# Mutating a minibinder against the Obg domain

The target was the Obg domain of the GTPase Obg from Ralstonia pickettii.

Target sequence: MKFIDEARIEVIAGDGGNGSASMRREKFVPFGGPDGGDGGRGGSVWAVADRNINTLIDYRFAKKHLARNGENGRGADCYGAAGDDITLRMPVGTAIYDADTEELIADLTIDGQRLCLAQGGEGGWGNIHFKSSTNRAPRQKTDGKAGERRNLRLELKVL

Starting minibinder: DELAALKRAADVLWRKAREEAAEHGYVASDQLTVPNEDEDFDYSRVTPGSDVDVTLERDGDEALVRLVVGGLRVVVPARRARQ

This is the structural model for those sequences.
Amino acid sequence: MKFIDEARIEVIAGDGGNGSASMRREKFVPFGGPDGGDGGRGGSVWAVADRNINTLIDYRFAKKHLARNGENGRGADCYGAAGDDITLRMPVGTAIYDADTEELIADLTIDGQRLCLAQGGEGGWGNIHFKSSTNRAPRQKTDGKAGERRNLRLELKVL
Amino acid sequence: DELAALKRAADVLWRKAREEAAEHGYVASDQLTVPNEDEDFDYSRVTPGSDVDVTLERDGDEALVRLVVGGLRVVVPARRARQ
């Protein structure tokens, strides 16, 4: 007789923060050039095998797991902070499937084994990156990229 | 955009959970989870000015911050701060 413990979850990585299109302001200097900082990276969602966890029951009651977005860049060369990663601890022996395609993503067989389930989005570039001989006061910036979103089915093998 | 609304609501609730935990000597987890089921909840209804019912349930060095807003229930784990 085979016993299977399973759960379906959604993992949502954080978006990257936007870059800033700021111009330096200094006393007695009418134009200081671009100083907009980059946005921070969004947080990723990780799985970690843990020999002290023996069931997926917590994941049956907590369906959505979100990592933090990265913060936007600001003026004065202030980069946005990266969003914090989150870690989902699971039993050793957990198989992870894409819930939409049923494709096996990973099999957590070793205590402490670590896997990125959803990657956080890259931060955007501040206007400092766009300075050139023909554009000495750029107003360009880029936005942060969206983090990954995945539907997962977790299955704990009874062997 | 429902995902964007969810992310904004989560940020509001996490900040409130962090404040409540800190007031009682706990550090809120960086992880926020939504318990089962509210597929139809309109996350855009959660704003910084929303009336959120926040309580802290202690169990020694561990705690749970429970947040309720408009029928939505959210839980943020916390642990005792070491000073």
């Amino acid at each position: 007789m085979k016993f299977i413990d399973e759960a379906r979850i959604e993992v949502i990585a954080g978006d990257g923060g936007n870059g800033s299109a700021s111009m330096r302001r200094e006393k007695f200097v009418p134009f200081g050039g671009p100083d907009g900082g980059d946005g921070g990276r969004g947080g990723s969602v990780w799985a970690v095998a843990d020999r002290n966890i023996n069931t997926l029951i917590d994941y049956r009651f907590a369906k959505k797991h979100l990592a933090r977005n990265g913060e936007n860049g600001r003026g004065a060369d202030c980069y946005g902070a990266a969003g914090d990663d989150i870690t989902l601890r699971m039993p050793v022996g957990t198989a992870i499937y894409d819930a939409d395609t049923e494709e096996l993503i990973a099999d957590l067989t070793i205590d402490g084994q670590r896997l990125c389930l959803a990657q956080g989005g890259e931060g955007g570039w501040g206007n400092i990156h766009f300075k050139s001989s023909t554009n000495r006061a750029p107003r360009q910036k880029t936005d942060g990229k969206a983090g990954e979103r995945r539907n997962l089915r977790l299955e704990l093998k009874v062997l | 955009d429902e995902l964007a609304a969810l992310k904004r609501a989560a940020d509001v609730l996490w900040r409130k959970a962090r404040e409540e935990a800190a007031e009682h000597g706990y550090v809120a987890s960086d992880q926020l989870t939504v318990p089962n089921e509210d597929e139809d909840f309109d996350y855009s209804r959660v704003t910084p000015g929303s009336d959120v019912d926040v309580t802290l349930e202690r169990d020694g060095d561990e705690a749970l911050v429970r947040l309720v807003v408009g029928g939505l229930r959210v839980v943020v784990p916390a642990r005792r701060a070491r000073q």

All structures and binding outcomes described here are predictions drawn from computed models of the interface, and none was measured.

## The binder's first helix, second strand and nearby positions

The first variant carried V34W, in strand 2 of the binder. Its parent, the starting design, could not be placed on the target with confidence, so V34 had no assignable contacts. The mutation was best called about neutral for predicted binding. The much larger indole side chain left the placement just as uncertain, and the parent was kept.

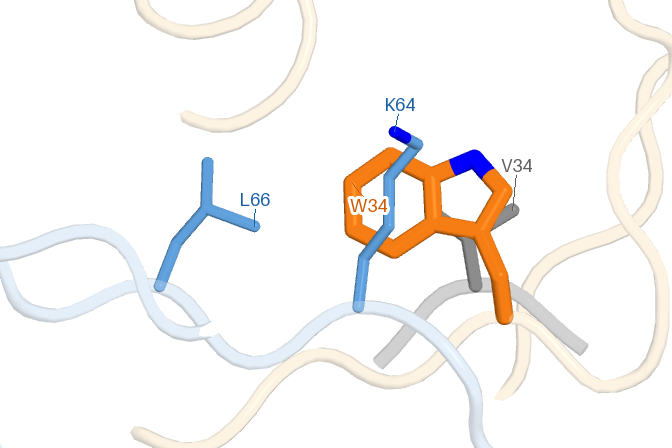
V34W is shown near target K64 and L66, with the old side chain in gray, the new one in orange and target residues in blue. The close-ups each come from a single predicted structure, whose polar contacts are dashed; the text follows the consensus of the predictions, so the two can differ.

L6Y replaced a leucine in helix 1, also without a known partner, with an aromatic residue able to form hydrogen bonds. As a result, predicted affinity was neither gained nor lost. The model gave Y6 no dependable contacts, and the leucine stayed.

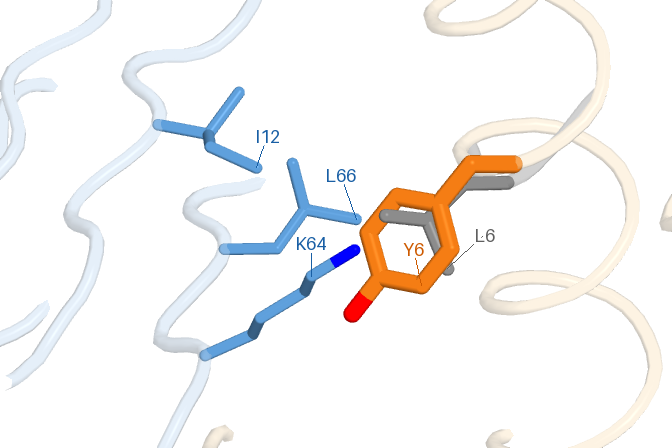
L6Y is shown with target I12, K64 and L66.

K7E+Q31V+G71N reversed a charge in helix 1, put a β-branched residue in strand 2 and replaced a loop glycine, all at sites with undefined contacts. With these mutations engineered in, the binder was predicted to be an equally poor partner. Valine generally suits a strand, but this combination produced no clear binding mode.

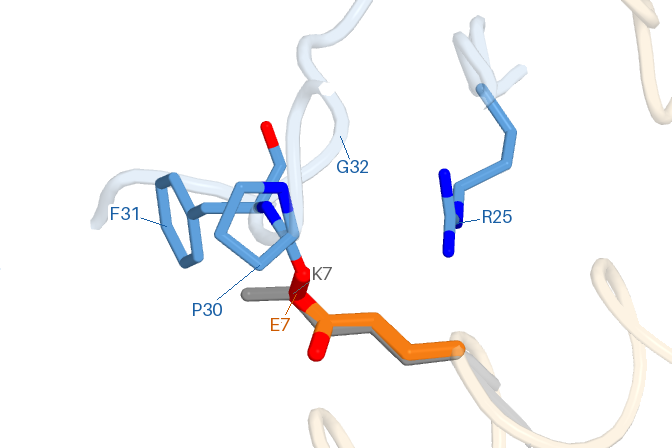
K7E is shown with target R25, P30, F31 and G32, with the parent laid onto the variant's pose.

A10W+Q31N+V34D enlarged a helix 1 alanine and, in strand 2, shortened an amide side chain and added an acid. Introduced into the still unplaced binder, the set gave a predicted affinity that remained poor. No salt bridge could be assigned to D34, since the variant's position was also unresolved.

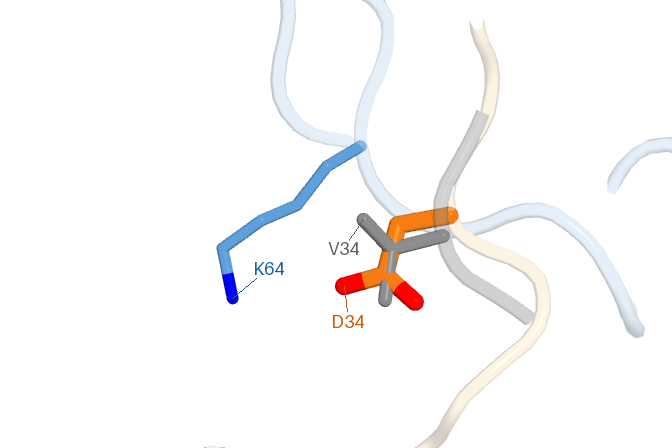
V34D is shown with target K64.

K7Y+W14Y+Y43D put two tyrosines on helix 1 and exchanged a loop tyrosine for aspartate. What the original residues touched was unknown. When introduced together, the mutations had no appreciable effect on predicted binding, and the rearranged aromatic groups found no reliable site on the target.

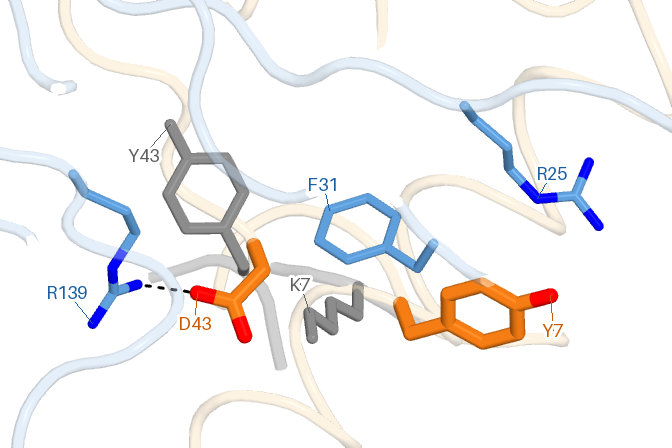
K7Y and Y43D are shown with target R25, F31 and R139, with the parent superimposed on the variant's pose.

L3D exchanged a leucine near the start of helix 1, again with no established contacts, for a short acid. It too counted as neutral for predicted binding. Aspartate is often favorable in the first turn of a helix, but any such benefit did not yield a well-defined complex.

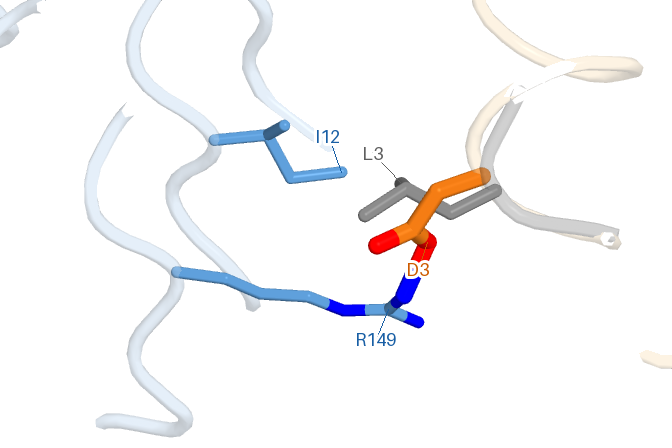
L3D is shown with target I12 and R149.

W14R+V27A+Q31S replaced the helix 1 tryptophan with a cation and trimmed side chains in strands 1 and 2, none of which had an identified partner. Modelled affinity neither rose nor fell as a result. The binder's orientation stayed uncertain, leaving no contacts to interpret.

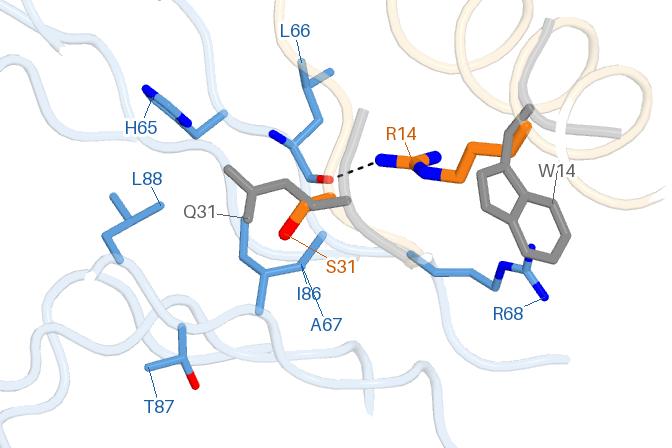
W14R and Q31S are shown with target H65 to R68 and I86 to L88.

K7Y+Q31W+V34Q added aromatic bulk to helix 1 and strand 2 and made position 34 polar, with no parental contacts available for comparison. In a binder so engineered, the target was expected to find as weak a partner as before. The larger side chains did not settle it into one position.

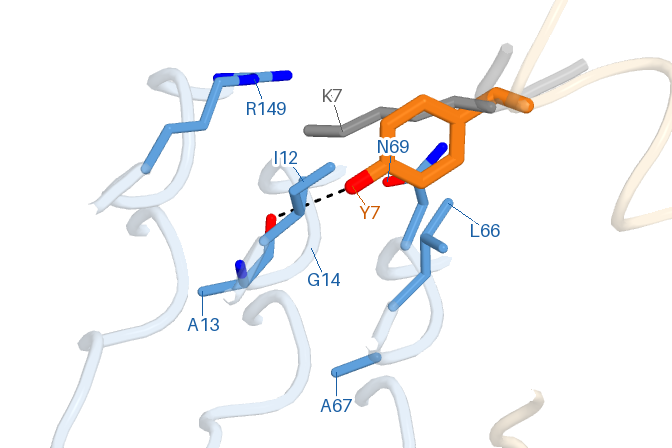
K7Y is shown with target residues including I12, A13, L66 and R149.

R15Q+D30R+V34Q removed a positive charge from helix 1, reversed the charge of a residue in the loop before strand 2, and again put glutamine at position 34. The old residues had no trustworthy contacts. Introduced into the binder, these mutations conserved its poor predicted affinity and gave no credible complex. Like the preceding mutations, they were not carried forward.

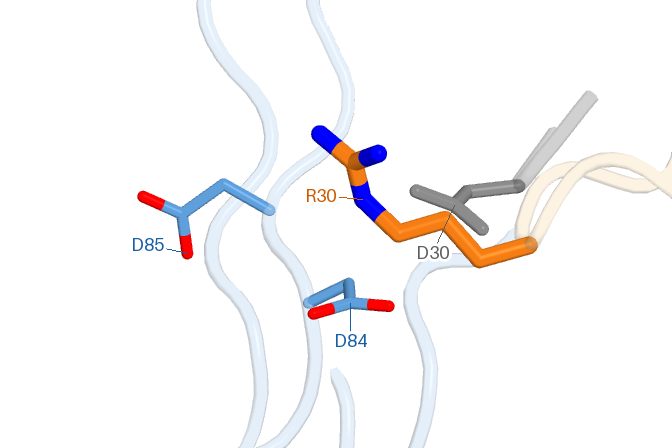
D30R is shown with target D84 and D85.

T33V swapped a hydroxyl for a methyl group on a strand 2 threonine whose contacts were likewise undefined. When introduced into the starting design, it improved predicted binding, and the variant became the parent. The binder now took up a confident position, with V33 resting against target A62. Valine keeps threonine's branched shape and is easier to bury, which may have helped the strand settle beside this small nonpolar residue in this sequence background.

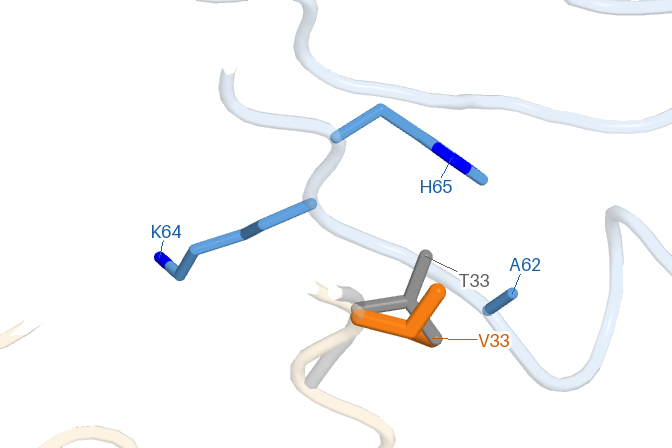
T33V is shown with target A62, K64 and H65.

## Helix 1 opposite target L66 to R68

L6I+D11W changed two helix 1 residues. In the parent, L6 lay against target L66, and D11 formed a salt bridge with target R68. The pair had to be called a loser for predicted binding and was dropped. The binder could no longer be placed reliably, so neither new residue had assignable contacts. Isoleucine's branching may have disturbed the helix or its fit against L66, or tryptophan may have been too bulky for the site of the salt bridge. The variant did not separate these possibilities.

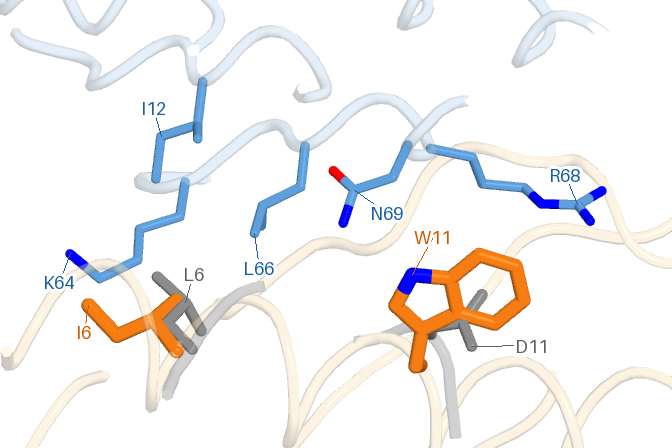
L6I and D11W are shown with target I12, K64, L66, R68 and N69.

W14F reduced the size of a helix 1 aromatic residue that had touched target L66, A67 and R68. As a result of the mutation, predicted affinity was gained, and this variant became the parent.

F14 kept the contacts with A67 and R68 but no longer reached L66. Elsewhere, binder K7 lost its hydrogen bond to the backbone of target A13, and binder D11 lost its salt bridge to target R68. Binder R15, however, was no longer close to the like charge of R68. The smaller ring may have let the helix sit differently, with a better fit and less repulsion outweighing the lost polar contacts. The D11 salt bridge was evidently dispensable here.

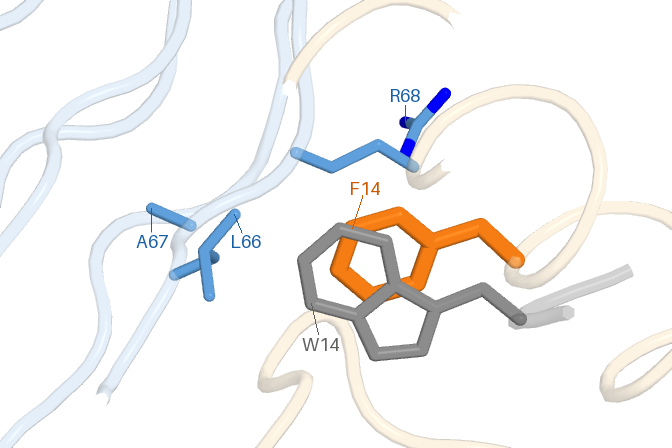
W14F is shown with target L66, A67 and R68.

## Strand 2 and the contacts around target R68

V33T+P35E restored the original threonine and replaced a strand 2 proline with glutamate. V33 had rested against target A62 and H65, while P35 had only grazed target F61, A62 and K63. With both mutations engineered in, the binder was predicted to be a far tighter partner, and it became the parent.

T33 kept the A62 contact and formed a hydrogen bond to H65, whereas E35 merely brushed F61. Binder Y43 gained a hydrogen bond to target K64, and binder V34 lost a backbone hydrogen bond with target K63. Proline restricts the backbone and fits poorly in a regular strand, so its removal may have let strand 2 adopt a shape in which the threonine hydroxyl became useful. That would explain why valine had been preferred while P35 was present, although neither mutation was tested alone in this parent.

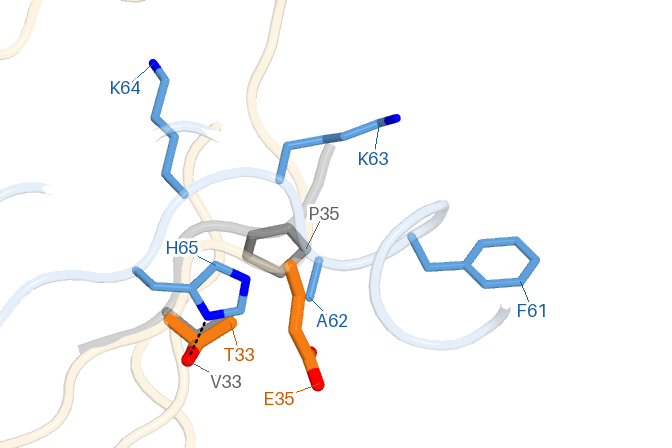
V33T and P35E are shown with target F61 to H65.

R18D+D30Y altered two binder residues near target R68. In helix 1, R18 had been close to that like charge while forming a salt bridge with target E71. In the loop, D30 had made both a backbone hydrogen bond and a salt bridge with R68. It had also packed against R68 and target D84, hydrogen bonding to the D84 backbone despite their shared negative charge. Introduced into the binder, the pair gave a predicted affinity that was severely compromised, and the parent was kept.

D18 now formed the salt bridge with R68, while Y30 retained the backbone bond and packing and made a hydrogen bond to D84. Binder L6, S29 and V34 gained contacts with target K64, R68 and K63, respectively. However, binder L3 left target I12, and binder Y43 lost its bond to K64. The original salt bridges may have positioned the binder better than their replacement did, but the loss could not be assigned to either mutation alone.

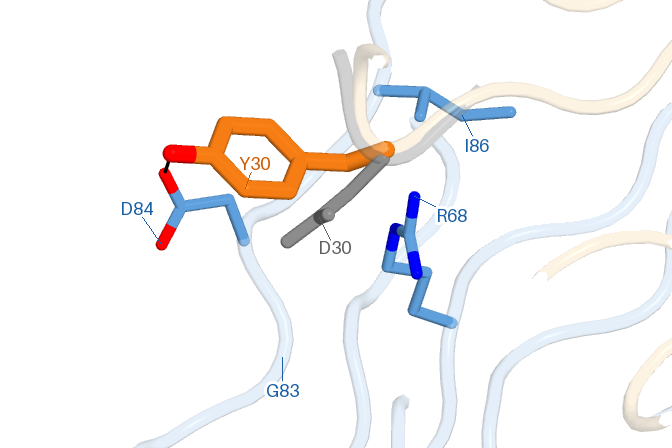
D30Y is shown with target R68, G83, D84 and I86.

V34E put an acid in strand 2, where valine had packed against target K64 and shared a backbone hydrogen bond with it. When introduced into the parent, the mutation impaired predicted binding and was not retained.

E34 kept those contacts and added a salt bridge to K64 and a backbone bond with target K63. Binder D11 gained a hydrogen bond to target N69, and binder N36 a backbone bond with target F61, while binder K7 lost its packing against target I12. These mostly favorable changes did not readily explain the outcome. Valine's strand preference and the helix contact with I12 may have been worth more than new polar bonds, which must compete with water.

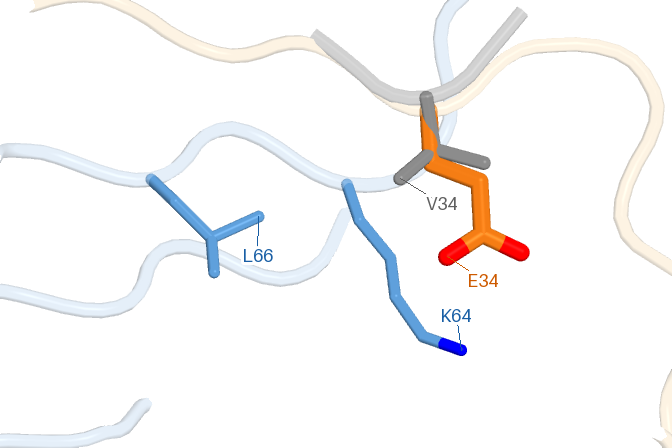
V34E is shown with target K64 and L66.

Q31H+E35L+N36D changed three positions along strand 2. Q31 had lain against target I86, E35 had made only glancing contact with target F61, and N36 had had no persistent partner. The combination could be called a winner for predicted binding, and it was carried forward.

H31 kept the I86 contact and added a hydrogen bond to target H65, against which binder T33 now packed without its earlier hydrogen bond. L35 settled against target A62, and D36 made no lasting contact. A ring able to both pack and hydrogen bond plausibly suited the site between I86 and H65, as a nonpolar leucine suited A62, but the individual contributions were not isolated.

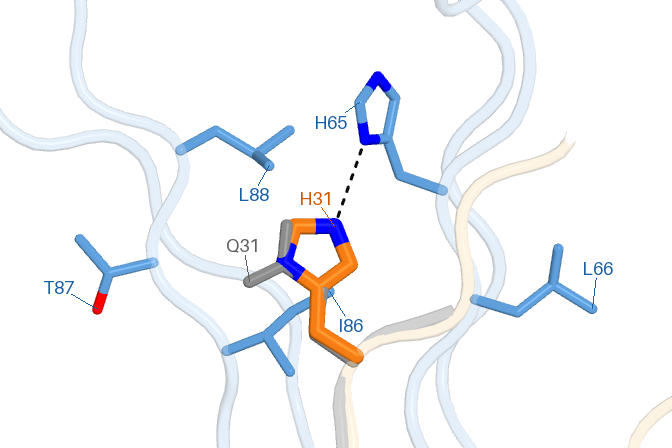
Q31H is shown with target H65, L66, I86, T87 and L88.

## The interface as a whole

This last variant was the best overall, with predicted binding far better than that of the starting design. It carried W14F+Q31H+P35L+N36D, position 33 having returned to threonine.

Final sequence: DELAALKRAADVLFRKAREEAAEHGYVASDHLTVLDEDEDFDYSRVTPGSDVDVTLERDGDEALVRLVVGGLRVVVPARRARQ

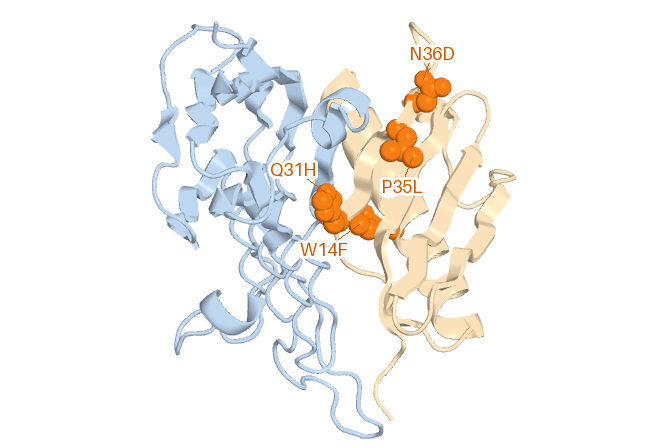
The final complex is shown with the target in pale blue, the binder in pale orange and side chains that differ from the start as orange spheres.

The predictions favored a binder that paired a strand with the target's own, through backbone hydrogen bonds from binder D30, L32 and V34 to target R68, L66 and K64, respectively. Along that strand, the best model had histidine at position 31 against target H65 and I86, leucine at 32 against L66, and valine at 34 against K64. Threonine at 33 and leucine at 35 covered target A62. Polar residues met the flanking positive charges: binder D30 formed a salt bridge with target R68, while binder E37 and Y43 engaged target K64 by a salt bridge and a hydrogen bond.

On helix 1, the predictions favored phenylalanine over tryptophan at position 14, against target A67 and R68. The best model also retained nonpolar L3 against target I12 and R149, L6 against target L66, and a long cation, K7, that touched I12 and paired with target D15. Support for these three came mainly from their modelled contacts.

The predictions argued against glutamate at position 34 and against the pairs L6I+D11W and R18D+D30Y, and they suggested less directly that proline at 35 should be avoided. Extra polar bonds did not guarantee better predicted binding: both R18D+D30Y and V34E added some, gave up a helix contact with target I12, and fared worse than their parent.